Interviewer: A tyrosine sits on a helical face of bacterial ribonuclease 3, among leucines and a good many glutamates. That face is our site, and the binder is a nanobody.

The target sequence is: MSDIERLRRAIGFPVRGGGLLNQALTHRSAGAVNYERLEYLGDSVLEFVVSEYLYLRFPHAAEGQLTRTRAQIVKEPTLARVARSLSLGDYLRLGGGELKSGGFDRDSILADALEAIIGAFYLDGGLETAREFVLERFADELEGVDPERVHKDPKTMLQEQLQGRGGALPVYEVAGVSGAAHDQVFVVHCRIPGDDRVFEGEGGSKRKAEQSAAVKALSALSTAERHVRERSA

The starting nanobody is: QVQLVESGGGMVQPGGSLRLSCAASGFRVSLYDMSWVRRAPGKGPEWVSYISGFTGKILYADSVKGRFTISRDNAKNTLYLQMNSLKPEDTALYYCARNRFNSLEVDYWGQGTQVTVSS

Computed backbone of the complex, before any changes:
Amino acid sequence: MSDIERLRRAIGFPVRGGGLLNQALTHRSAGAVNYERLEYLGDSVLEFVVSEYLYLRFPHAAEGQLTRTRAQIVKEPTLARVARSLSLGDYLRLGGGELKSGGFDRDSILADALEAIIGAFYLDGGLETAREFVLERFADELEGVDPERVHKDPKTMLQEQLQGRGGALPVYEVAGVSGAAHDQVFVVHCRIPGDDRVFEGEGGSKRKAEQSAAVKALSALSTAERHVRERSA
Amino acid sequence: QVQLVESGGGMVQPGGSLRLSCAASGFRVSLYDMSWVRRAPGKGPEWVSYISGFTGKILYADSVKGRFTISRDNAKNTLYLQMNSLKPEDTALYYCARNRFNSLEVDYWGQGTQVTVSS
């Protein structure tokens, strides 16, 4: 197990707050005093700091653009990537079963631990201290965002487009599941009431397959619009 | 780990110009509010200018408006103060400062660079 003192120095966490840092690095499998309550608090702090940044940086962006942009920054894959930039997996305290299953490299555990560290910074030094940590560690993500380029998820986009036409909601049904138990492929059909076409999507989960099907339905609708626009240009 | 290093000070005659630079490390100037603050001999600190890291909003003390220009280069992580039409009363030790969030209060100071305006 790596020396936690190395992490403390790298992130600037005070020596006097070392108990909080140890707690933030402790998965529930390793003890009753673990990161879950710190994660709960840290999630709120992270959301606030990112919201505050986006509000000030993009004064002309609409609320929906700000909300979707924030989601991109605070989503699990992003948090896991930031956690890996700190080598957090090397410092995690995991119970034997979780360690054997590779918990030190699991996105969900890494993301939770990072949020717990943010919570620890907040408890130790207040909002200003937590903000400094978030701004420093998320600097690339914060500077790289463009609210104009963040799009709604496909199912939501399809629903809104159909409702804008006065139509009924799309219907999704699972058409098949295949593959091994740990490597399943879901096939989903999306139907639009009043349209006899079936839009098929695939994915490693029901939700991903539904989004894939929605993408195909959206493409079919916009292909007609793009074709007309190209002819008239 | 936060470090602010000022340069560009010196001796100049009234009416002259100087450009101060502040090289920042340990944070990105694009993400923070920053100020220039000066301290004349025997006097307390006087706020000179401010630039918001988020919005680029700029403020000046009345005593320097029209003569001083604050700017930054995010790629070089550097803050600047262009000082024109210098007067003897501009003689001071000039500090680069990082502000506390959305505030004129300072959480980190540089060591300062001396500006002396005299005949």

How do they meet?

Designer: Every structure and binding effect here is computed rather than measured, and numbering is sequential along each chain, with no antibody scheme. In the binder's CDR1 loop, L31 lies against that tyrosine, target Y53, and against A139, while binder Y32 touches target L135. Binder R28 forms salt bridges with target D140 and E143, and binder S30 hydrogen-bonds to E143. In CDR2, F54 covers target Y53, L56 and R57. In CDR3, R98 pairs with target E132, and F101 rests on target E52, L56 and R131. Each round mutates the template, meaning the best binder so far.

Interviewer: Relative to the template, is the L31->Y variant a tighter or a looser binder?

Designer: Far looser, by prediction. The leucine fits against target Y53 and A139, whereas the tyrosine variant has no reliable placement on the target. I infer that the space is too tight for a large ring with a polar tip.

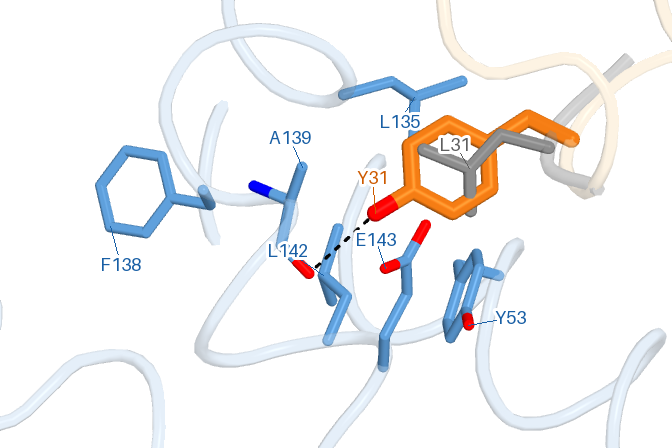
Binder L31->Y, with the old side chain gray, the new one orange, and target residues including Y53 and A139 blue. Only one of the repeated predictions is pictured each time, with dashes for its possible hydrogen bonds; a bond that most other predictions lack is treated as absent in the text.

Interviewer: I'm tempted to drop Y32->F. Would that mean missing a better binder?

Designer: Yes, keep it; it is predicted to bind better. The tyrosine touches target L135, while phenylalanine also lies along E132 and E136. Binder R98 gains a salt bridge to E136, though binder D107 now sits near the similarly charged E132. Losing the hydroxyl probably lets the ring settle closer to the helix. F32 joins the template.

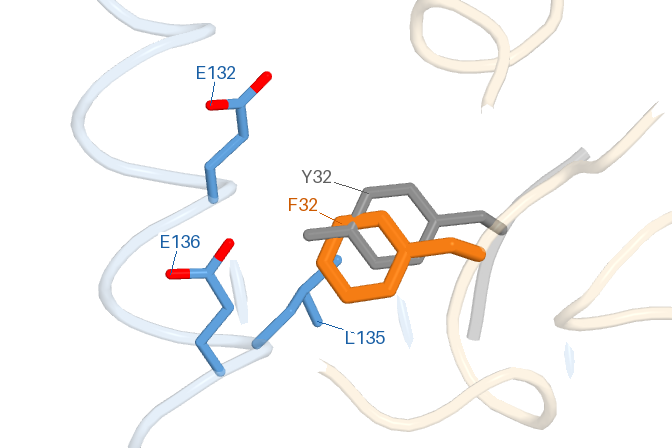
Binder Y32->F beside target E132, L135 and E136.

Interviewer: What's the verdict on F27->E?

Designer: Unfavourable, with much weaker predicted binding. This CDR1 phenylalanine only grazes target E136, yet with glutamate no convincing complex emerges. A new negative charge may be repelled by the acidic helix, and the ring may also support the binder's own loop.

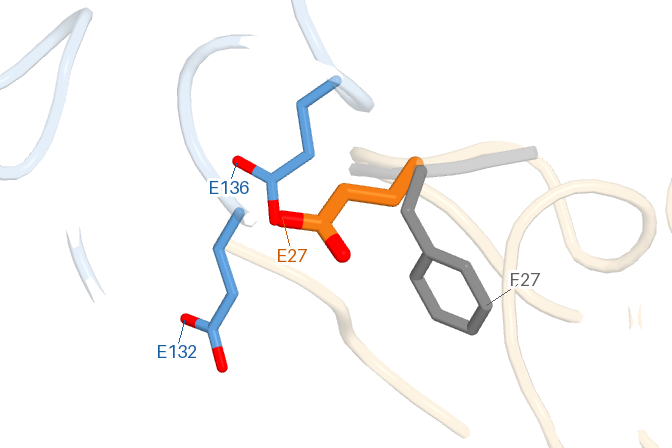
Binder F27->E, laid onto the template's pose, near target E132 and E136.

Interviewer: Might the R28->L variant be expected to bind more poorly?

Designer: Yes, much poorer binding is expected. The arginine lies over target A139 and pairs with D140 and E143. Leucine offers a nonpolar surface but cannot make salt bridges, which plausibly explains why the variant's position on the target becomes uncertain.

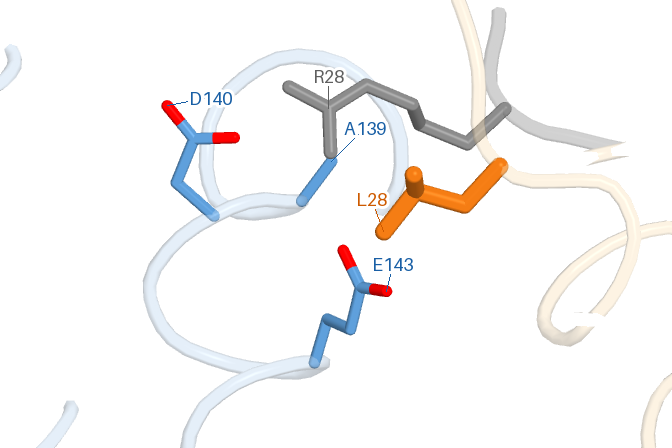
Binder R28->L beside target A139, D140 and E143.

Interviewer: Is F101->Q likely to hurt the interaction?

Designer: Yes, it is predicted to hurt badly. The ring rests on target E52, L56 and R131, and its backbone hydrogen-bonds to target E128. With glutamine there is no dependable binding arrangement. Even charged residues have hydrocarbon stems, and together with L56 these probably make a seat better suited to a ring than to a polar amide.

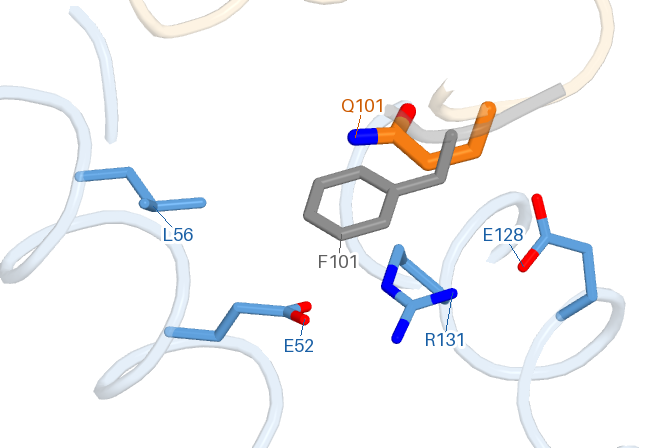
Binder F101->Q among target E52, L56, E128 and R131.

Interviewer: And F101->D at the same position: tighter or looser than the template?

Designer: Much looser in the prediction. The ring's contacts give way to a complex too uncertain to interpret. Like glutamine, aspartate lacks a broad nonpolar face, and it would also bring negative charge near target E52 and E128. The template keeps F101.

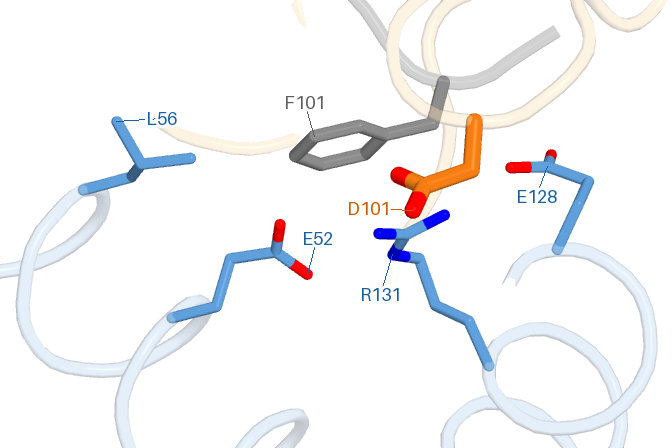
Binder F101->D, overlaid on the template's pose, with target E52, L56, E128 and R131.

Interviewer: Would I miss a better binder by dropping R98->Y?

Designer: No, drop it; predicted binding declines sharply. In the template, this arginine bridges to both target E132 and E136, about a helical turn apart. The tyrosine variant cannot be placed with confidence, presumably because a neutral ring is no substitute for a positive charge between two acids.

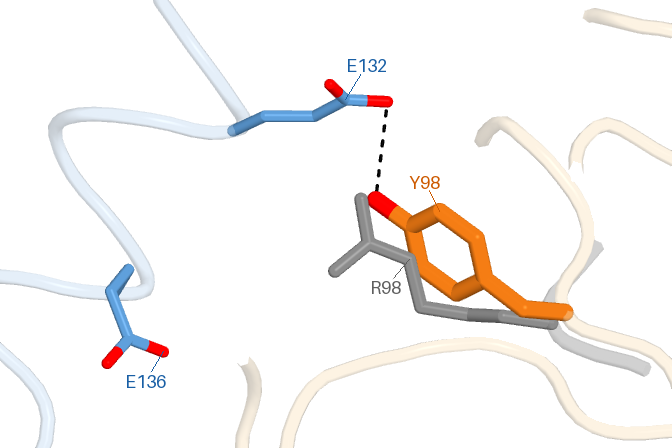
Binder R98->Y beside target E132 and E136.

Interviewer: What's the verdict on F54->V?

Designer: Neutral. Predicted binding is about the same. In the current template the phenylalanine touches target Y53 and L56, and valine keeps both while also reaching R57. That suggests this patch doesn't require an aromatic ring. With no clear gain, the template stays as it is.

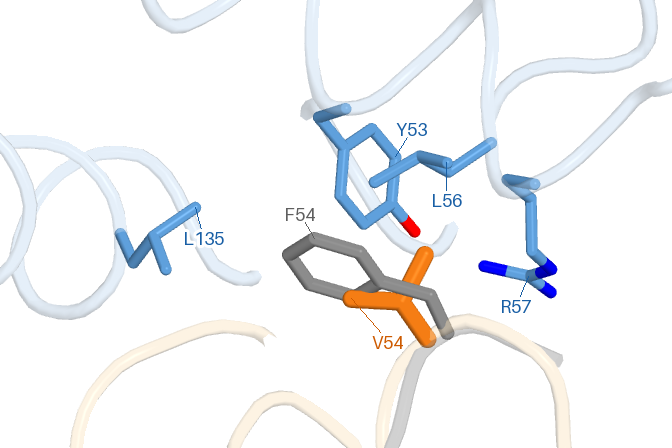
Binder F54->V with target Y53, L56, R57 and L135.

Interviewer: Might F54->P be expected to bind more poorly?

Designer: No; it is expected to bind better. Proline touches target Y53 and L56, just as phenylalanine does, and the new contacts appear elsewhere. Binder R28 now leans on target E143, binder L31 reaches target L142, and binder R100 meets target E128. Since valine is also small and brings no gain, size alone seems insufficient. Proline's constrained backbone may help the whole nanobody seat more closely. P54 joins F32 in the template.

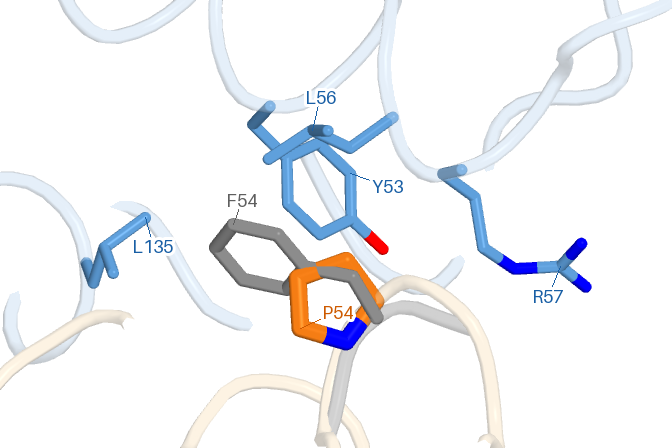
Binder P54 and the earlier phenylalanine in F54->P, with target Y53, L56, R57 and L135.

Interviewer: Could you tell me whether L31->M is likely to hurt?

Designer: Yes, the prediction is that it does. Leucine touches target Y53, A139 and L142, and methionine adds L135 and E143. Meanwhile, binder R28 shifts its packing from target E143 to D140. Touching more residues doesn't guarantee a better fit: the longer, more flexible side chain may crowd a space that suits leucine.

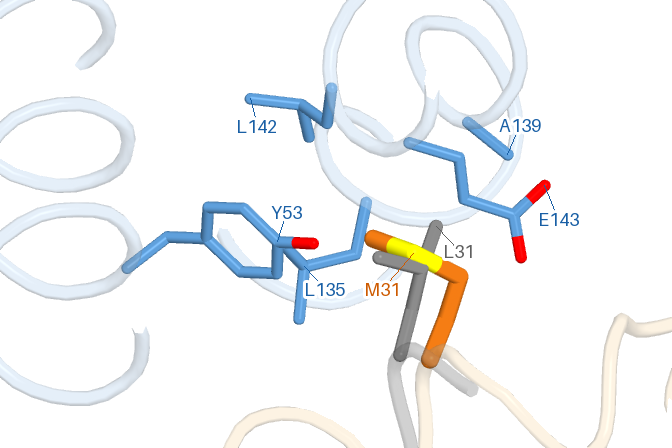
Binder L31->M among target Y53, L135, A139, L142 and E143.

Interviewer: With F32 and P54 now in the template, does L31->Y give a tighter or a looser binder?

Designer: Far looser again, as modelled. Leucine's fit against target Y53, A139 and L142 is replaced by no trustworthy arrangement. Seeing this in both backgrounds, alongside the methionine round, suggests that the position prefers a compact aliphatic side chain.

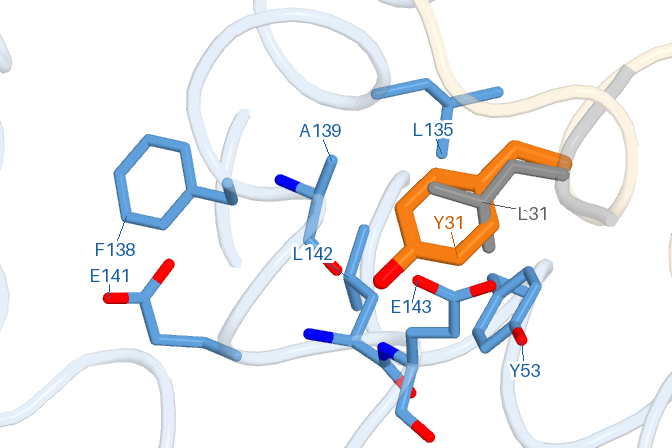
Binder L31->Y, superimposed on the template's pose, with target residues including Y53, A139 and L142.

Interviewer: I'm tempted to leave out R28->F. Would I be missing an improvement?

Designer: No, computed binding falls steeply. Arginine lies along target A139 and E143 and makes salt bridges with D140 and E143, while the phenylalanine variant finds no convincing way to dock. Neither leucine nor an aromatic ring replaces it, so the positive charge is probably what matters.

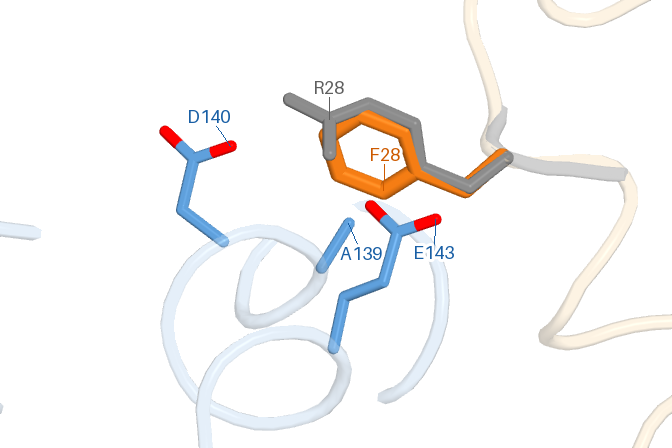
Binder R28->F, laid onto the template's pose, near target A139, D140 and E143.

Interviewer: What's the verdict on F27->V?

Designer: Unfavourable, with weaker predicted binding. Either side chain only brushes target E136, so direct contact explains little. Elsewhere, binder R98 loses its salt bridge to E136, and binder D107 no longer sits close to target E132. Taken with the glutamate round, this suggests that F27 helps position the binder's loops.

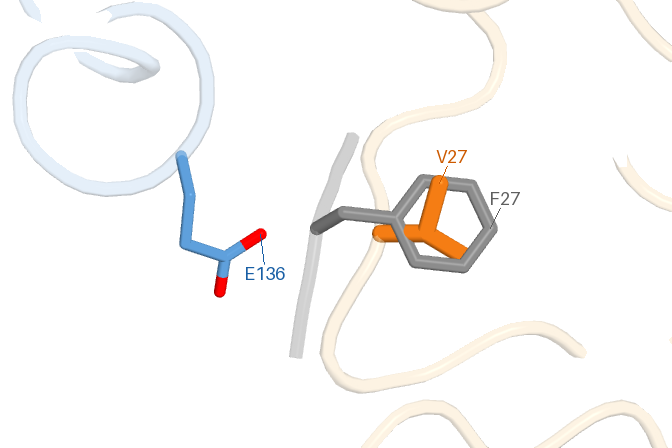
Binder F27->V near target E136.

Interviewer: Might the T55->I variant bind more poorly?

Designer: Yes, far poorer binding is expected. Threonine and isoleucine both touch target L56 from this CDR2 position, and the variant even gains a hydrogen bond from binder Y108 to target E132. The contacts don't explain the loss. The template keeps T55.

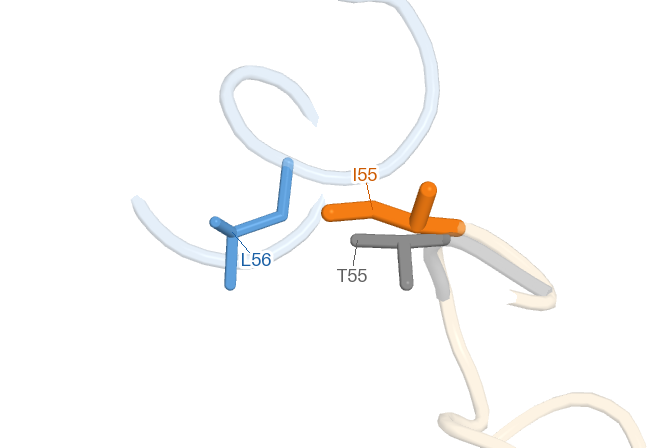
Binder T55->I beside target L56.

Interviewer: Is R100->W likely to harm the interaction?

Designer: Yes, severely, according to the prediction. This CDR3 arginine rests against target E128. Tryptophan instead lies on target E52, L56 and R131, the patch that binder F101 uses in the template, and the nanobody shifts. Binder L31 gains target L135, but binder R28 loses its packing against target E143, and binder F32 and R98 lose their packing and salt bridge with target E136. The large ring seems to gain its own contacts at the expense of the wider interface.

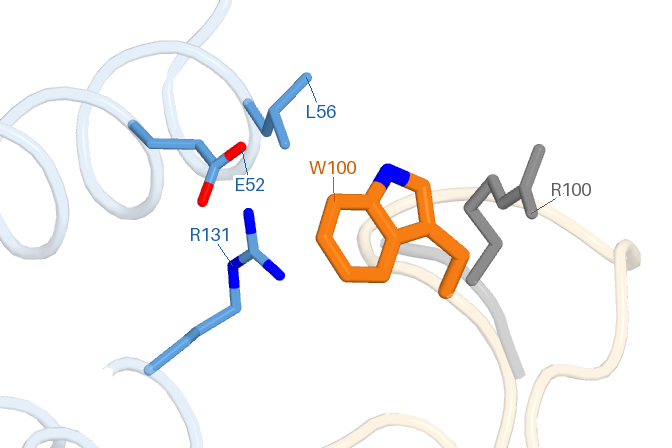
Binder R100->W, with the old binder laid onto the new pose, beside target E52, L56 and R131.

Interviewer: Relative to the template, is R98->D tighter or looser?

Designer: Predicted to be far looser. Arginine's salt bridges to target E132 and E136 are no longer possible, and no reliable complex is found. Aspartate would face those acids with a charge like their own. Since neutral tyrosine also fares badly, losing the positive charge may be damaging enough by itself.

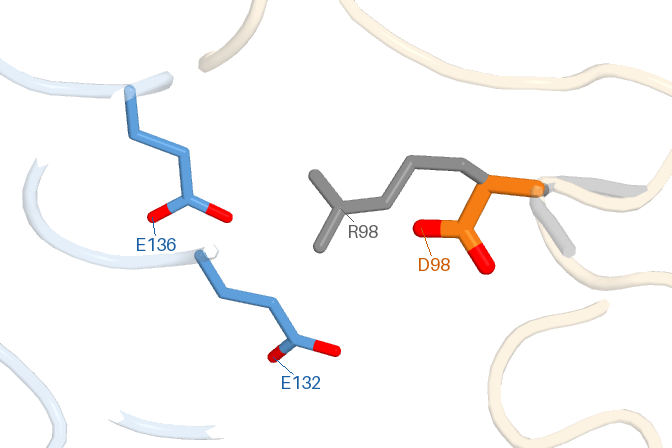
Binder R98->D, overlaid on the template's pose, with target E132 and E136.

Interviewer: If I drop D107->T from the panel, do I miss a better binder?

Designer: Yes, keep it; predicted binding improves. This CDR3 aspartate sits close to target E128 and E132, which are also negative. Threonine is neutral and makes only glancing contact with E132, so the benefit probably comes from relieving repulsion. T107 joins the template.

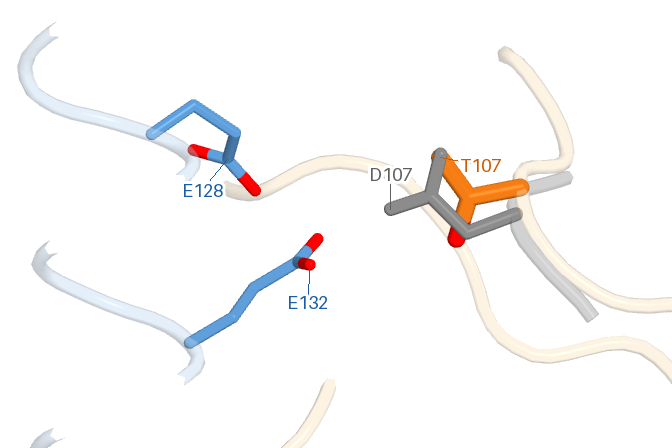
Binder D107->T near target E128 and E132.

Interviewer: Which design comes out best overall?

Designer: The one carrying Y32->F, F54->P and D107->T. It is predicted to bind far better than the starting nanobody, and its interface is modelled with confidence.

Its sequence is: QVQLVESGGGMVQPGGSLRLSCAASGFRVSLFDMSWVRRAPGKGPEWVSYISGPTGKILYADSVKGRFTISRDNAKNTLYLQMNSLKPEDTALYYCARNRFNSLEVTYWGQGTQVTVSS

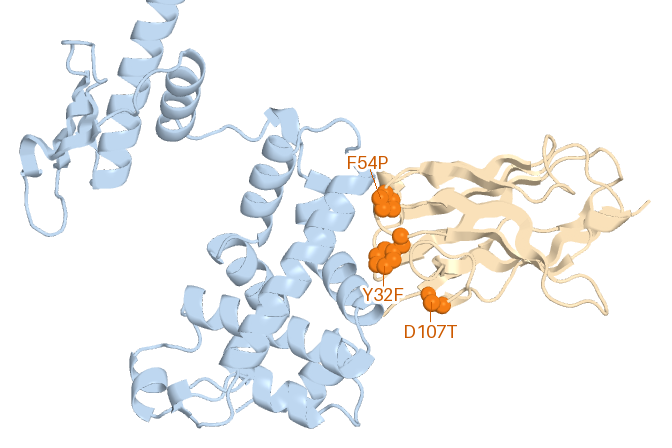
The whole final complex, with the target pale blue, the binder pale orange, and the side chains from Y32->F, F54->P and D107->T as orange spheres.

Interviewer: So what does this target want from a binder?

Designer: The predictions favour positive charges facing its acids, around a closely fitted nonpolar centre. On the binder, that means arginine at 28 for target E143, with S30 hydrogen-bonding alongside, and arginine at 98 for target E132 and E136. They favour leucine at 31 against target Y53, A139 and L142, phenylalanine at 32 over target L135, and phenylalanine at 101 on target E52, L56 and R131. Proline does best among the residues tried at 54, and neutral threonine is preferred to aspartate at 107.

They argue against acidic side chains at binder positions 27, 98 and 101, uncharged replacements for R28 or R98, a polar amide at 101, longer or bulkier side chains at 31, and tryptophan at 100. They also favour keeping binder F27 and T55, even though their direct contacts with the target look modest.